Nanobody variants against a Flavobacteriales ribonuclease P protein

A phenylalanine on a helix, facing the binder, marked the site on this target, the ribonuclease P protein component from Flavobacteriales. The binder was a 118-residue nanobody. No experiment supported any structure or binding outcome described here; all were computed predictions. Residues were numbered sequentially along each chain, without an antibody numbering scheme.

Target sequence: MDRTYNKHEKLKSQKLIEKLFTEGKSVSAYPLRLVFMETTFDDNVPIKTGVSASKRHFKKAVDRNRIKRLMREAYRLNKTIYFNNITTSYALMILYIGNSKPTYQQTEQSMNKLFKKFTNATSKETNNEKTT

Starting binder: EVQLVESGGGLVQPGGSLRLSCAASDYTFKINTMGWYRQAPGKGREFVAAIDLDGWEMYADSVKGRFTISRDNSKNTVYLQMNSLRAEDTAVYYCAARGKRFSKSKYWGQGTQVTVSS

Predicted structure:
């Protein structure tokens, strides 16, 4: 039903993005990586999400923009499934870490795996905070 | 136990360059994100740049285009190439590192002084 990805659902604060990247937890489903951190937002939106593609792997802006558009579309169409069990608010950044151009189908499949891992990680948060 | 060993700080003229290095002493430690923070006199510690295991780079707006972060995963070492230095870049620069995935552990170096004299 709600398959929109509105302006207020987008993660835009550079300071929060920096904190998220350096202090956030992460899960991966190649070629995607999700960095996430529990937080609260002044506008009471439960989830704010950003997407990004590497300048290291994709020198042309048109390629990075297409990859970002594929990620946003996969996220927008599936997000209600991704967050049906969360009880708190999160800042999310979805990173494209692959070095080849994906199809939409590949992006969506990896996105679904990624958020399954997110759900597992956030349901165990109180007991499984460390990695070694 | 992980120790971060920093080098490369010093005095430099405005417009000059410095390259900072930071190596993790325990190669069995899996480091996901390494980066640099700085603290100028009378100010809080602020983010400068970071790089993750996959080479994803992030920069503070104040240093974009002038600083370049890189890493050598075989040496657990991060580098910060600082070009076009300005007086406002004067600070103690701290290396930081974090483990993989769900780790809350964050490790800091001792800090190295960078002074840009006008």
């Amino acid at each position: 039903m709600d398959r929109t990805y509105n302006k207020h659902e987008k993660l835009k604060s550079q300071k929060l993005i920096e904190k998220l990247f350096t202090e956030g937890k992460s899960v991966s489903a190649y070629p995607l990586r999700l960095v996430f951190m529990e937080t609260t937002f002044d506008d009471n939106v439960p989830i704010k999400t950003g997407v990004s593609a590497s300048k290291r792997h994709f020198k042309k802006a048109v390629d990075r923009n297409r990859i970002k558009r594929l990620m946003r579309e996969a996220y927008r169409l599936n997000k209600t499934i991704y967050f049906n069990n969360i009880t708190t608010s999160y800042a999310l950044m979805i990173l494209y870490i692959g070095n080849s151009k994906p199809t939409y189908q590949q992006t969506e499949q990896s996105m679904n795996k990624l958020f399954k891992k997110f759900t597992n990680a956030t349901s165990k948060e109180t007991n499984n905070e460390k990695t070694t | 136990e992980v120790q971060l060993v920093e080098s490369g700080g010093g005095l430099v003229q405005p417009g000059g360059s410095l390259r900072l290095s930071c190596a993790a002493s325990d190669y069995t430690f899996k480091i996901n994100t390494m980066g640099w923070y700085r603290q100028a006199p009378g100010k809080g510690r602020e983010f400068v740049a970071a790089i993750d295991l996959d080479g994803w780079e992030m920069y503070a707006d104040s240093v974009k285009g002038r600083f370049t972060i890189s890493r050598d995963n075989s040496k657990n070492t991060v580098y910060l190439q600082m070009n076009s230095l300005r007086a406002e870049d004067t600070a103690v620069y701290y290396c930081a590192a974090r483990g993989k995935r769900f780790s809350k552990s964050k490790y800091w170096g001792q800090g190295t002084q960078v002074t840009v004299s006008s």

That phenylalanine was target Phe21, and in the starting model the binder's CDR2 residues Ala50, Asp52, Trp56 and Met58 surrounded it. Nearby, target Arg33 formed salt bridges with binder Asp52 and Asp54 and a hydrogen bond with Asn32 of CDR1. The binder's framework met target Glu18 and Thr22, while CDR3 ran along the target from Thr22 to Val27.

With D52N, W56F and M58L installed in CDR2, the first variant was predicted to be a far superior binder. Binder Asn52 stayed against target Phe21 but gave up the salt bridge to Arg33. Phe56 kept the tryptophan's contacts with target Phe21, Ser52, Ala53, Ser54 and Leu95 and added Tyr96 and Ile97, while Leu58 took the methionine's place against Ile17, Glu18 and Phe21. Binder Thr33 gained contact with target Phe21 and Thr22, though Asn32 and Tyr37 lost their hydrogen bonds. The smaller ring may have seated better in this largely nonpolar patch, but no replacement could be credited alone. All three were carried forward.

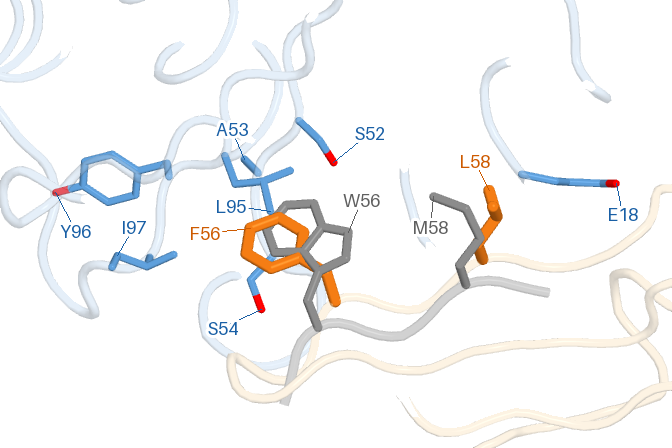
W56F and M58L with target Glu18, Ser52 to Ser54 and Leu95 to Ile97, showing old side chains in gray, new ones in orange and target residues in blue. Throughout, dashed lines are the polar contacts of just the one model drawn; only those that persist from model to model count as bonds in the text.

Once Y59W was made in CDR2, the modelled interaction was undermined. Binder residue 59 hydrogen-bonded to target Gln14 through the backbone both before and after. Elsewhere, binder Phe47 regained contact with target Thr22, and Thr33 lost a hydrogen bond to the Phe21 backbone. These shifts did not clearly explain the decline. Tyr59 stayed.

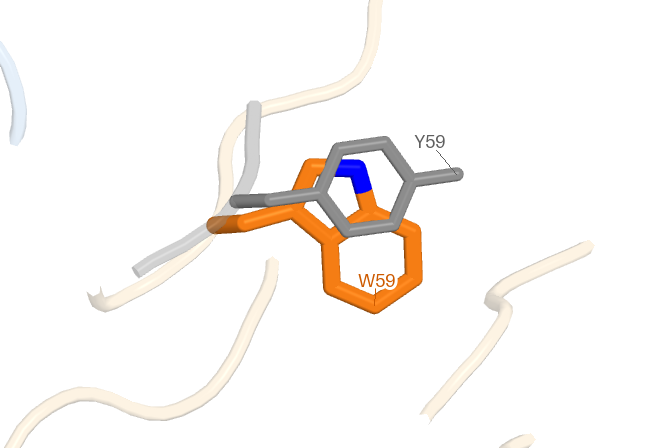
Y59W, with no target residue close enough to be drawn.

Versus the best design so far, the R98K variant was predicted to be the stronger binder. In CDR3, lysine lay against target Glu23 as arginine had, and binder Lys106 now reached that glutamate too. Binder Thr33 and Asp54 lost backbone hydrogen bonds with target Phe21 and Arg56, respectively. The slimmer side chain perhaps made room for a second positive charge beside Glu23. Lys98 was kept.

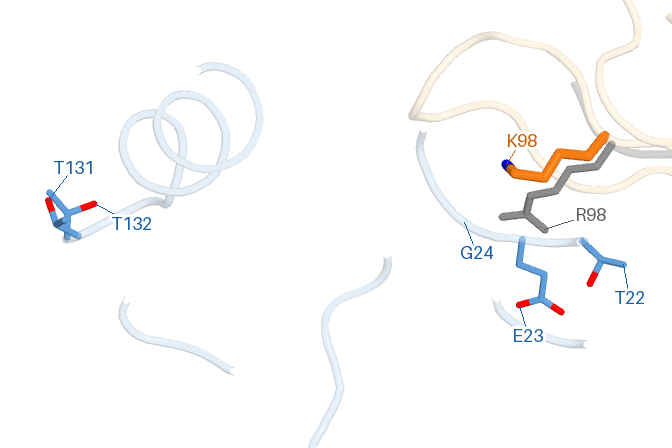
R98K with target Thr22, Glu23 and Gly24.

Making F56I and L58D in CDR2, with F102L in CDR3, severely compromised predicted binding. The variant could not be placed reliably on the target, so its new contacts were unknown. Binder Phe102 had made no consistent contact, whereas Phe56 and Leu58 had both covered target Phe21. Losing a ring and putting a carboxylate beside Phe21 and the acidic Glu18 were both plausible causes. The variant was dropped.

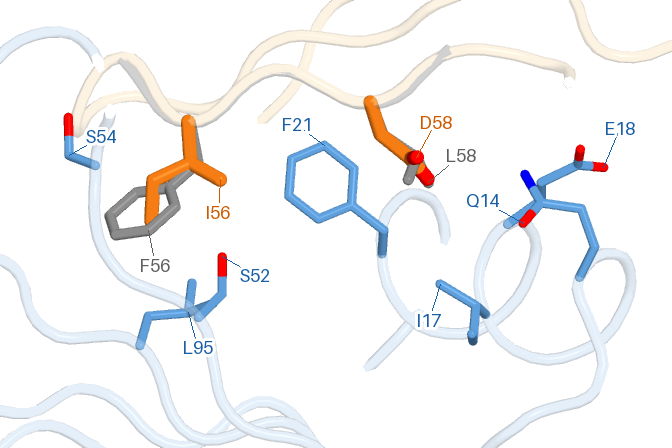
F56I and L58D, laid onto the earlier pose, with target Ile17, Glu18, Phe21 and Leu95.

With I51L, F56D and Y59F installed in CDR2, the binder was expected to be far inferior. No dependable binding position emerged. Binder Ile51 had only grazed target Phe21, and Tyr59 had bonded to Gln14 through the backbone. Suspicion therefore fell mainly on Asp56, which would have had to shed water to sit among target Phe21, Leu95 and Ile97. None of these was retained.

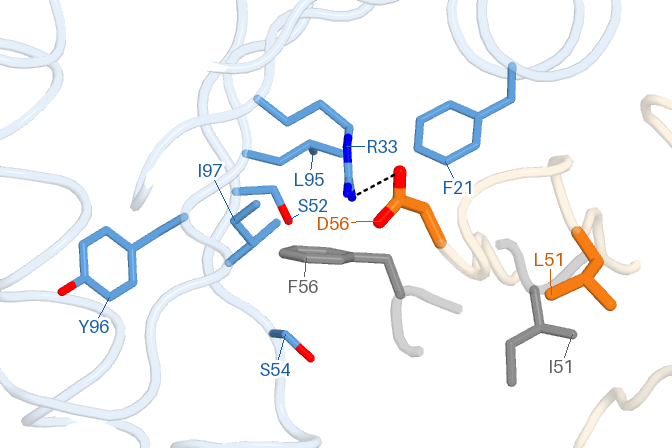
F56D and I51L with target Phe21, Leu95, Tyr96 and Ile97.

Once S103T was made in CDR3, the predicted interaction was essentially preserved. Neither serine nor threonine touched the target consistently, so the extra methyl group apparently had little to act on. The best design so far was unchanged.

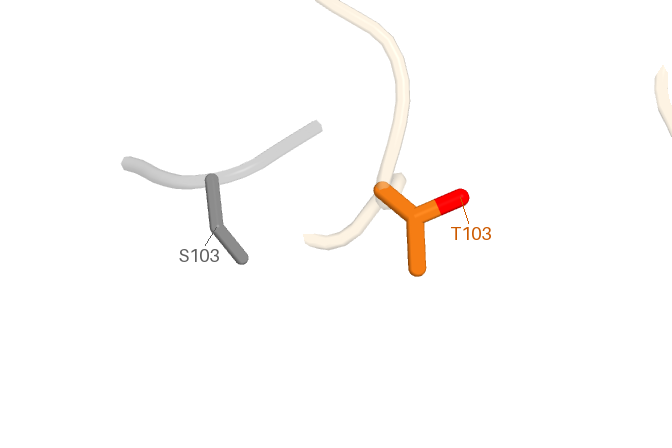
S103T, with the old binder laid onto the new pose and no target residue near enough to be drawn.

The variant combining N32D, D54Y and S103T was probably a stronger binder than the best design so far. In CDR1, Asn32 had lacked a steady partner, whereas Asp32 formed a salt bridge with target Arg33. In CDR2, Tyr54 exchanged the aspartate's salt bridge for a hydrogen bond to Arg33, lay against that arginine and kept contact with Ile97. Thr103 remained uninvolved and had made no difference alone. The gain thus seemed to come from the other pair, which gave Arg33 both a counter-charge and an aromatic neighbour. All three were carried forward.

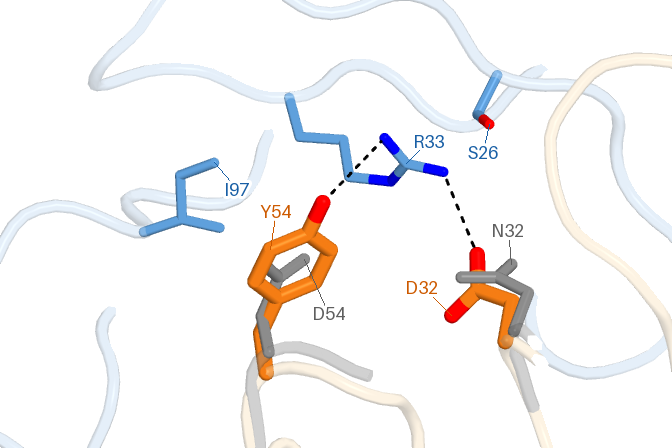
D54Y and N32D with target Ser26, Arg33 and Ile97.

Making T33V in CDR1 and K100D in CDR3 improved predicted binding. Binder Val33 touched target Phe21 and Thr22 as threonine had, with a methyl in place of the hydroxyl. Lys100 had made no lasting contact, but Asp100 formed another salt bridge with target Arg33. Both the charge reversal and the more nonpolar cover for Phe21 made chemical sense, and their shares were not separated. This became the best design so far.

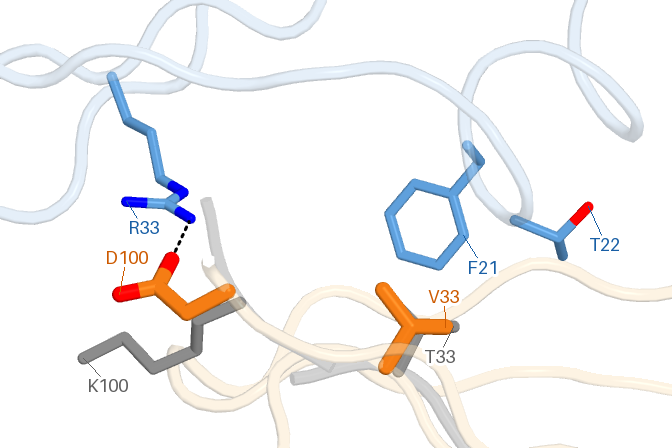
T33V and K100D with target Phe21, Thr22 and Arg33.

With D32N, Y54R and F56M installed, the binder was predicted to be far inferior. The model found no trustworthy arrangement for the complex. The replacements removed an acidic partner of target Arg33, put a positive charge beside it, and swapped the ring against Phe21 for a flexible chain. Asn32 had been tolerated in earlier designs, which made the other two likelier causes. The variant was set aside.

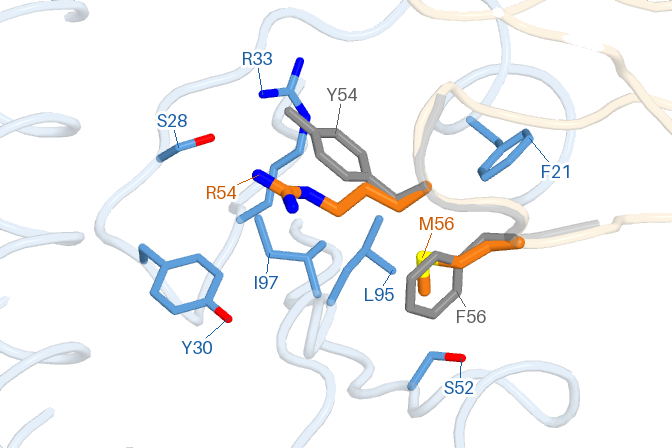
F56M and Y54R, laid onto the earlier pose, with target Phe21, Arg33, Leu95 and Ile97.

Once E57T and L58V were made in CDR2, the modelled interaction was about as strong as before. Binder Thr57 brushed target Phe21, where glutamate had made no steady contact, and Asp61 came against Gln14. Val58 kept leucine's contacts with target Ile17, Glu18 and Phe21, suggesting that a shorter nonpolar side chain could serve there. Glu57 and Leu58 stayed.

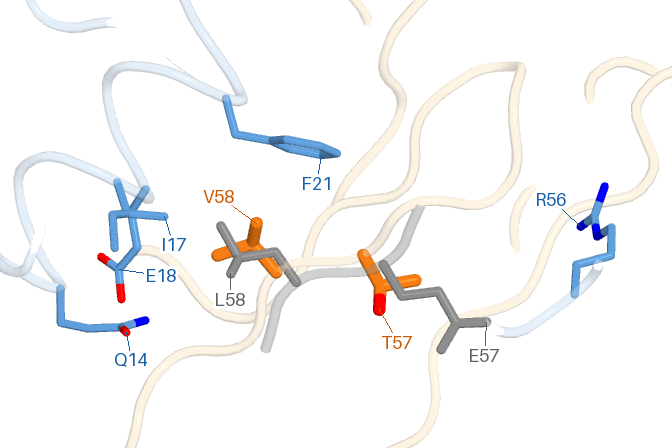
L58V and E57T with target Gln14, Ile17, Glu18 and Phe21.

Versus the best design so far, the variant with D32I and E57Q was predicted to be much the weaker binder. Binder Ile32 in CDR1 only skimmed target Arg33, and the salt bridge was gone. Gln57 in CDR2 touched target Phe21 lightly, much as threonine had without evident harm. The likelier cause was therefore the nonpolar group replacing a charged partner of Arg33. Neither replacement was kept.

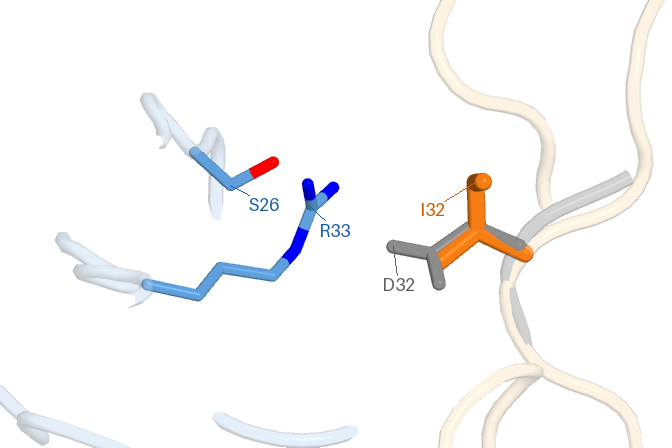
D32I with target Ser26 and Arg33.

Making D32G, I51V and F56S greatly compromised expected binding. The binder's position became uncertain. Glycine could not pair with target Arg33, and serine was probably too small and polar to cover Phe21, Leu95 and Ile97. Binder Ile51 had been a marginal contact, so its shortening seemed less important. The variant was discarded.

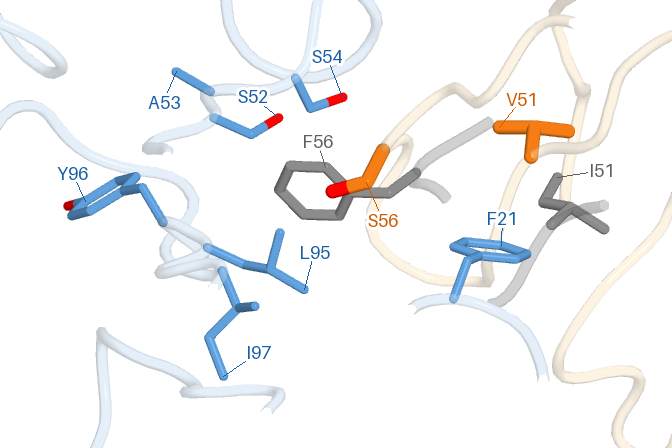
F56S and I51V with target Phe21, Ser52 to Ser54 and Leu95 to Ile97.

With D32W, N52Y and F102K installed, the binder was modelled as far inferior. No credible complex was obtained, although binder Phe56 remained. Tryptophan removed a salt bridge to target Arg33, and tyrosine may have crowded Phe21, where the compact Asn52 had sat. Binder Phe102 by now rested against target Lys25 and Ala121, so a lysine there risked repulsion. The best design so far stood.

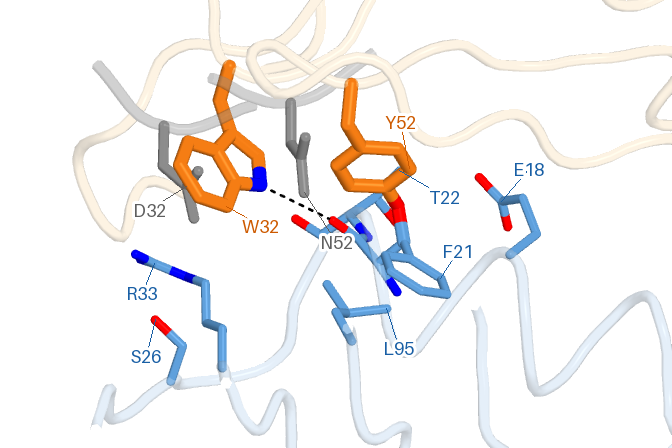
D32W and N52Y with target Phe21, Thr22, Ser26 and Arg33.

Once A50K, E57Y and L58Y were made in CDR2, the predicted interaction was badly undermined. The binder again had no reliable placement. Binder Glu57 had been uninvolved, but Ala50 and Leu58 had both lain against target Phe21. A long charged chain and a bulky ring probably overfilled that space. These replacements were dropped.

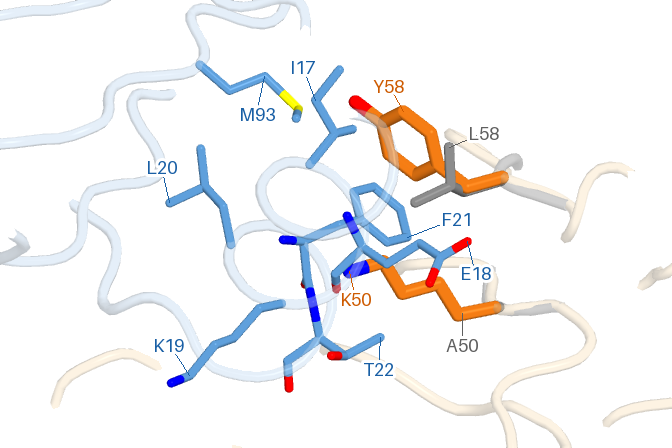
L58Y and A50K, laid onto the earlier pose, with target Ile17, Glu18, Phe21 and Thr22.

The variant with F56K and Y59W in CDR2 was probably a far weaker binder than the best design so far. Its contacts could not be modelled with confidence. Y59W alone had cost less in an earlier design and had left the complex intact. That pointed toward Lys56, a charge introduced where a ring had met target Phe21 and Leu95. The variant was not kept.

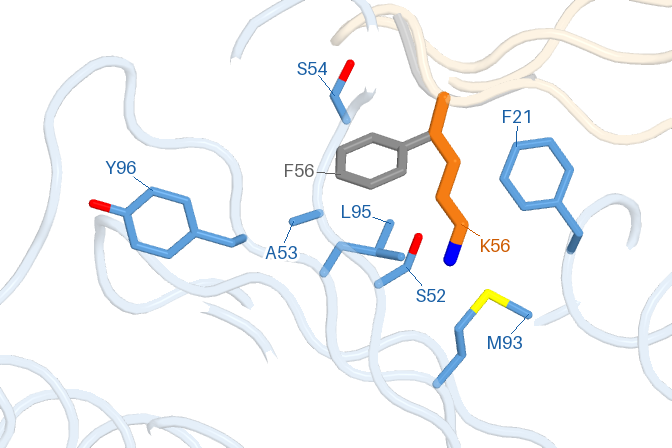
F56K, laid onto the earlier pose, with target Phe21, Ser52 to Ser54, Leu95 and Tyr96.

Making D32H and V33Y in CDR1, with Y54S in CDR2, heavily compromised predicted binding. No convincing binding position remained. Histidine and serine removed a carboxylate and a ring from around target Arg33, while tyrosine may have been too large for valine's place against Phe21 and Thr22. Any of these could have contributed, and none was retained.

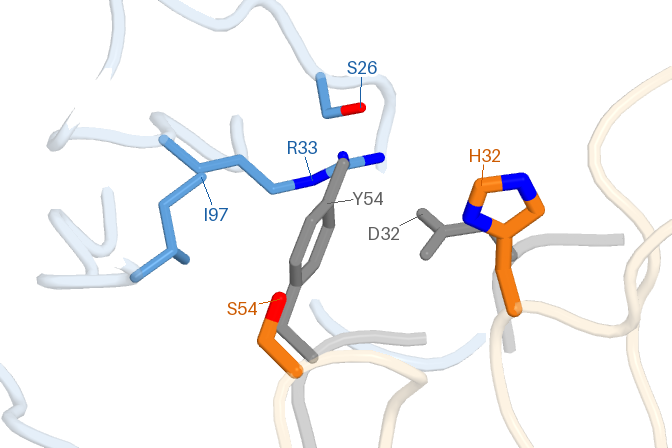
Y54S and D32H with target Ser26, Arg33 and Ile97.

The best design overall was the variant that added T33V and K100D. It carried N32D, T33V, D52N, D54Y, W56F, M58L, R98K, K100D and S103T, had a confidently modelled interface, and was predicted to bind far better than the starting nanobody.

Final binder: EVQLVESGGGLVQPGGSLRLSCAASDYTFKIDVMGWYRQAPGKGREFVAAINLYGFELYADSVKGRFTISRDNSKNTVYLQMNSLRAEDTAVYYCAAKGDRFTKSKYWGQGTQVTVSS

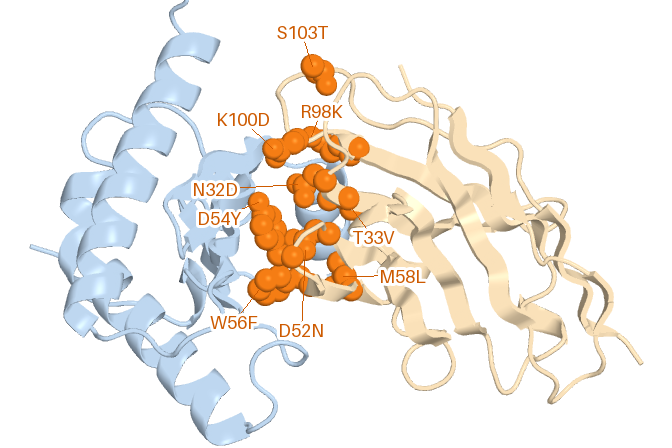
The final complex, with the target pale blue, the binder pale orange and side chains differing from the start shown as orange spheres.

The predictions favored close, mostly nonpolar cover for target Phe21. Binder Phe56 spanned it and the patch from Leu95 to Ile97, supported by compact Val33, Ala50 and Asn52 and by leucine or valine at 58. Around target Arg33 they favored binder Asp32 and Asp100 with the ring of Tyr54, and beside target Glu23 they favored Lys98 and Lys106. Binder Tyr37 and Phe47 met target Thr22, Tyr59 bonded to Gln14, and Phe102 covered Lys25 and Ala121, while positions 57 and 103 seemed to matter little. The predictions disfavored Trp59, a nonaromatic residue at 56, added bulk or charge around target Phe21, and removal of the acid at binder position 32. Apart from Trp59, those warnings came from combined replacements and remained inferences about each position.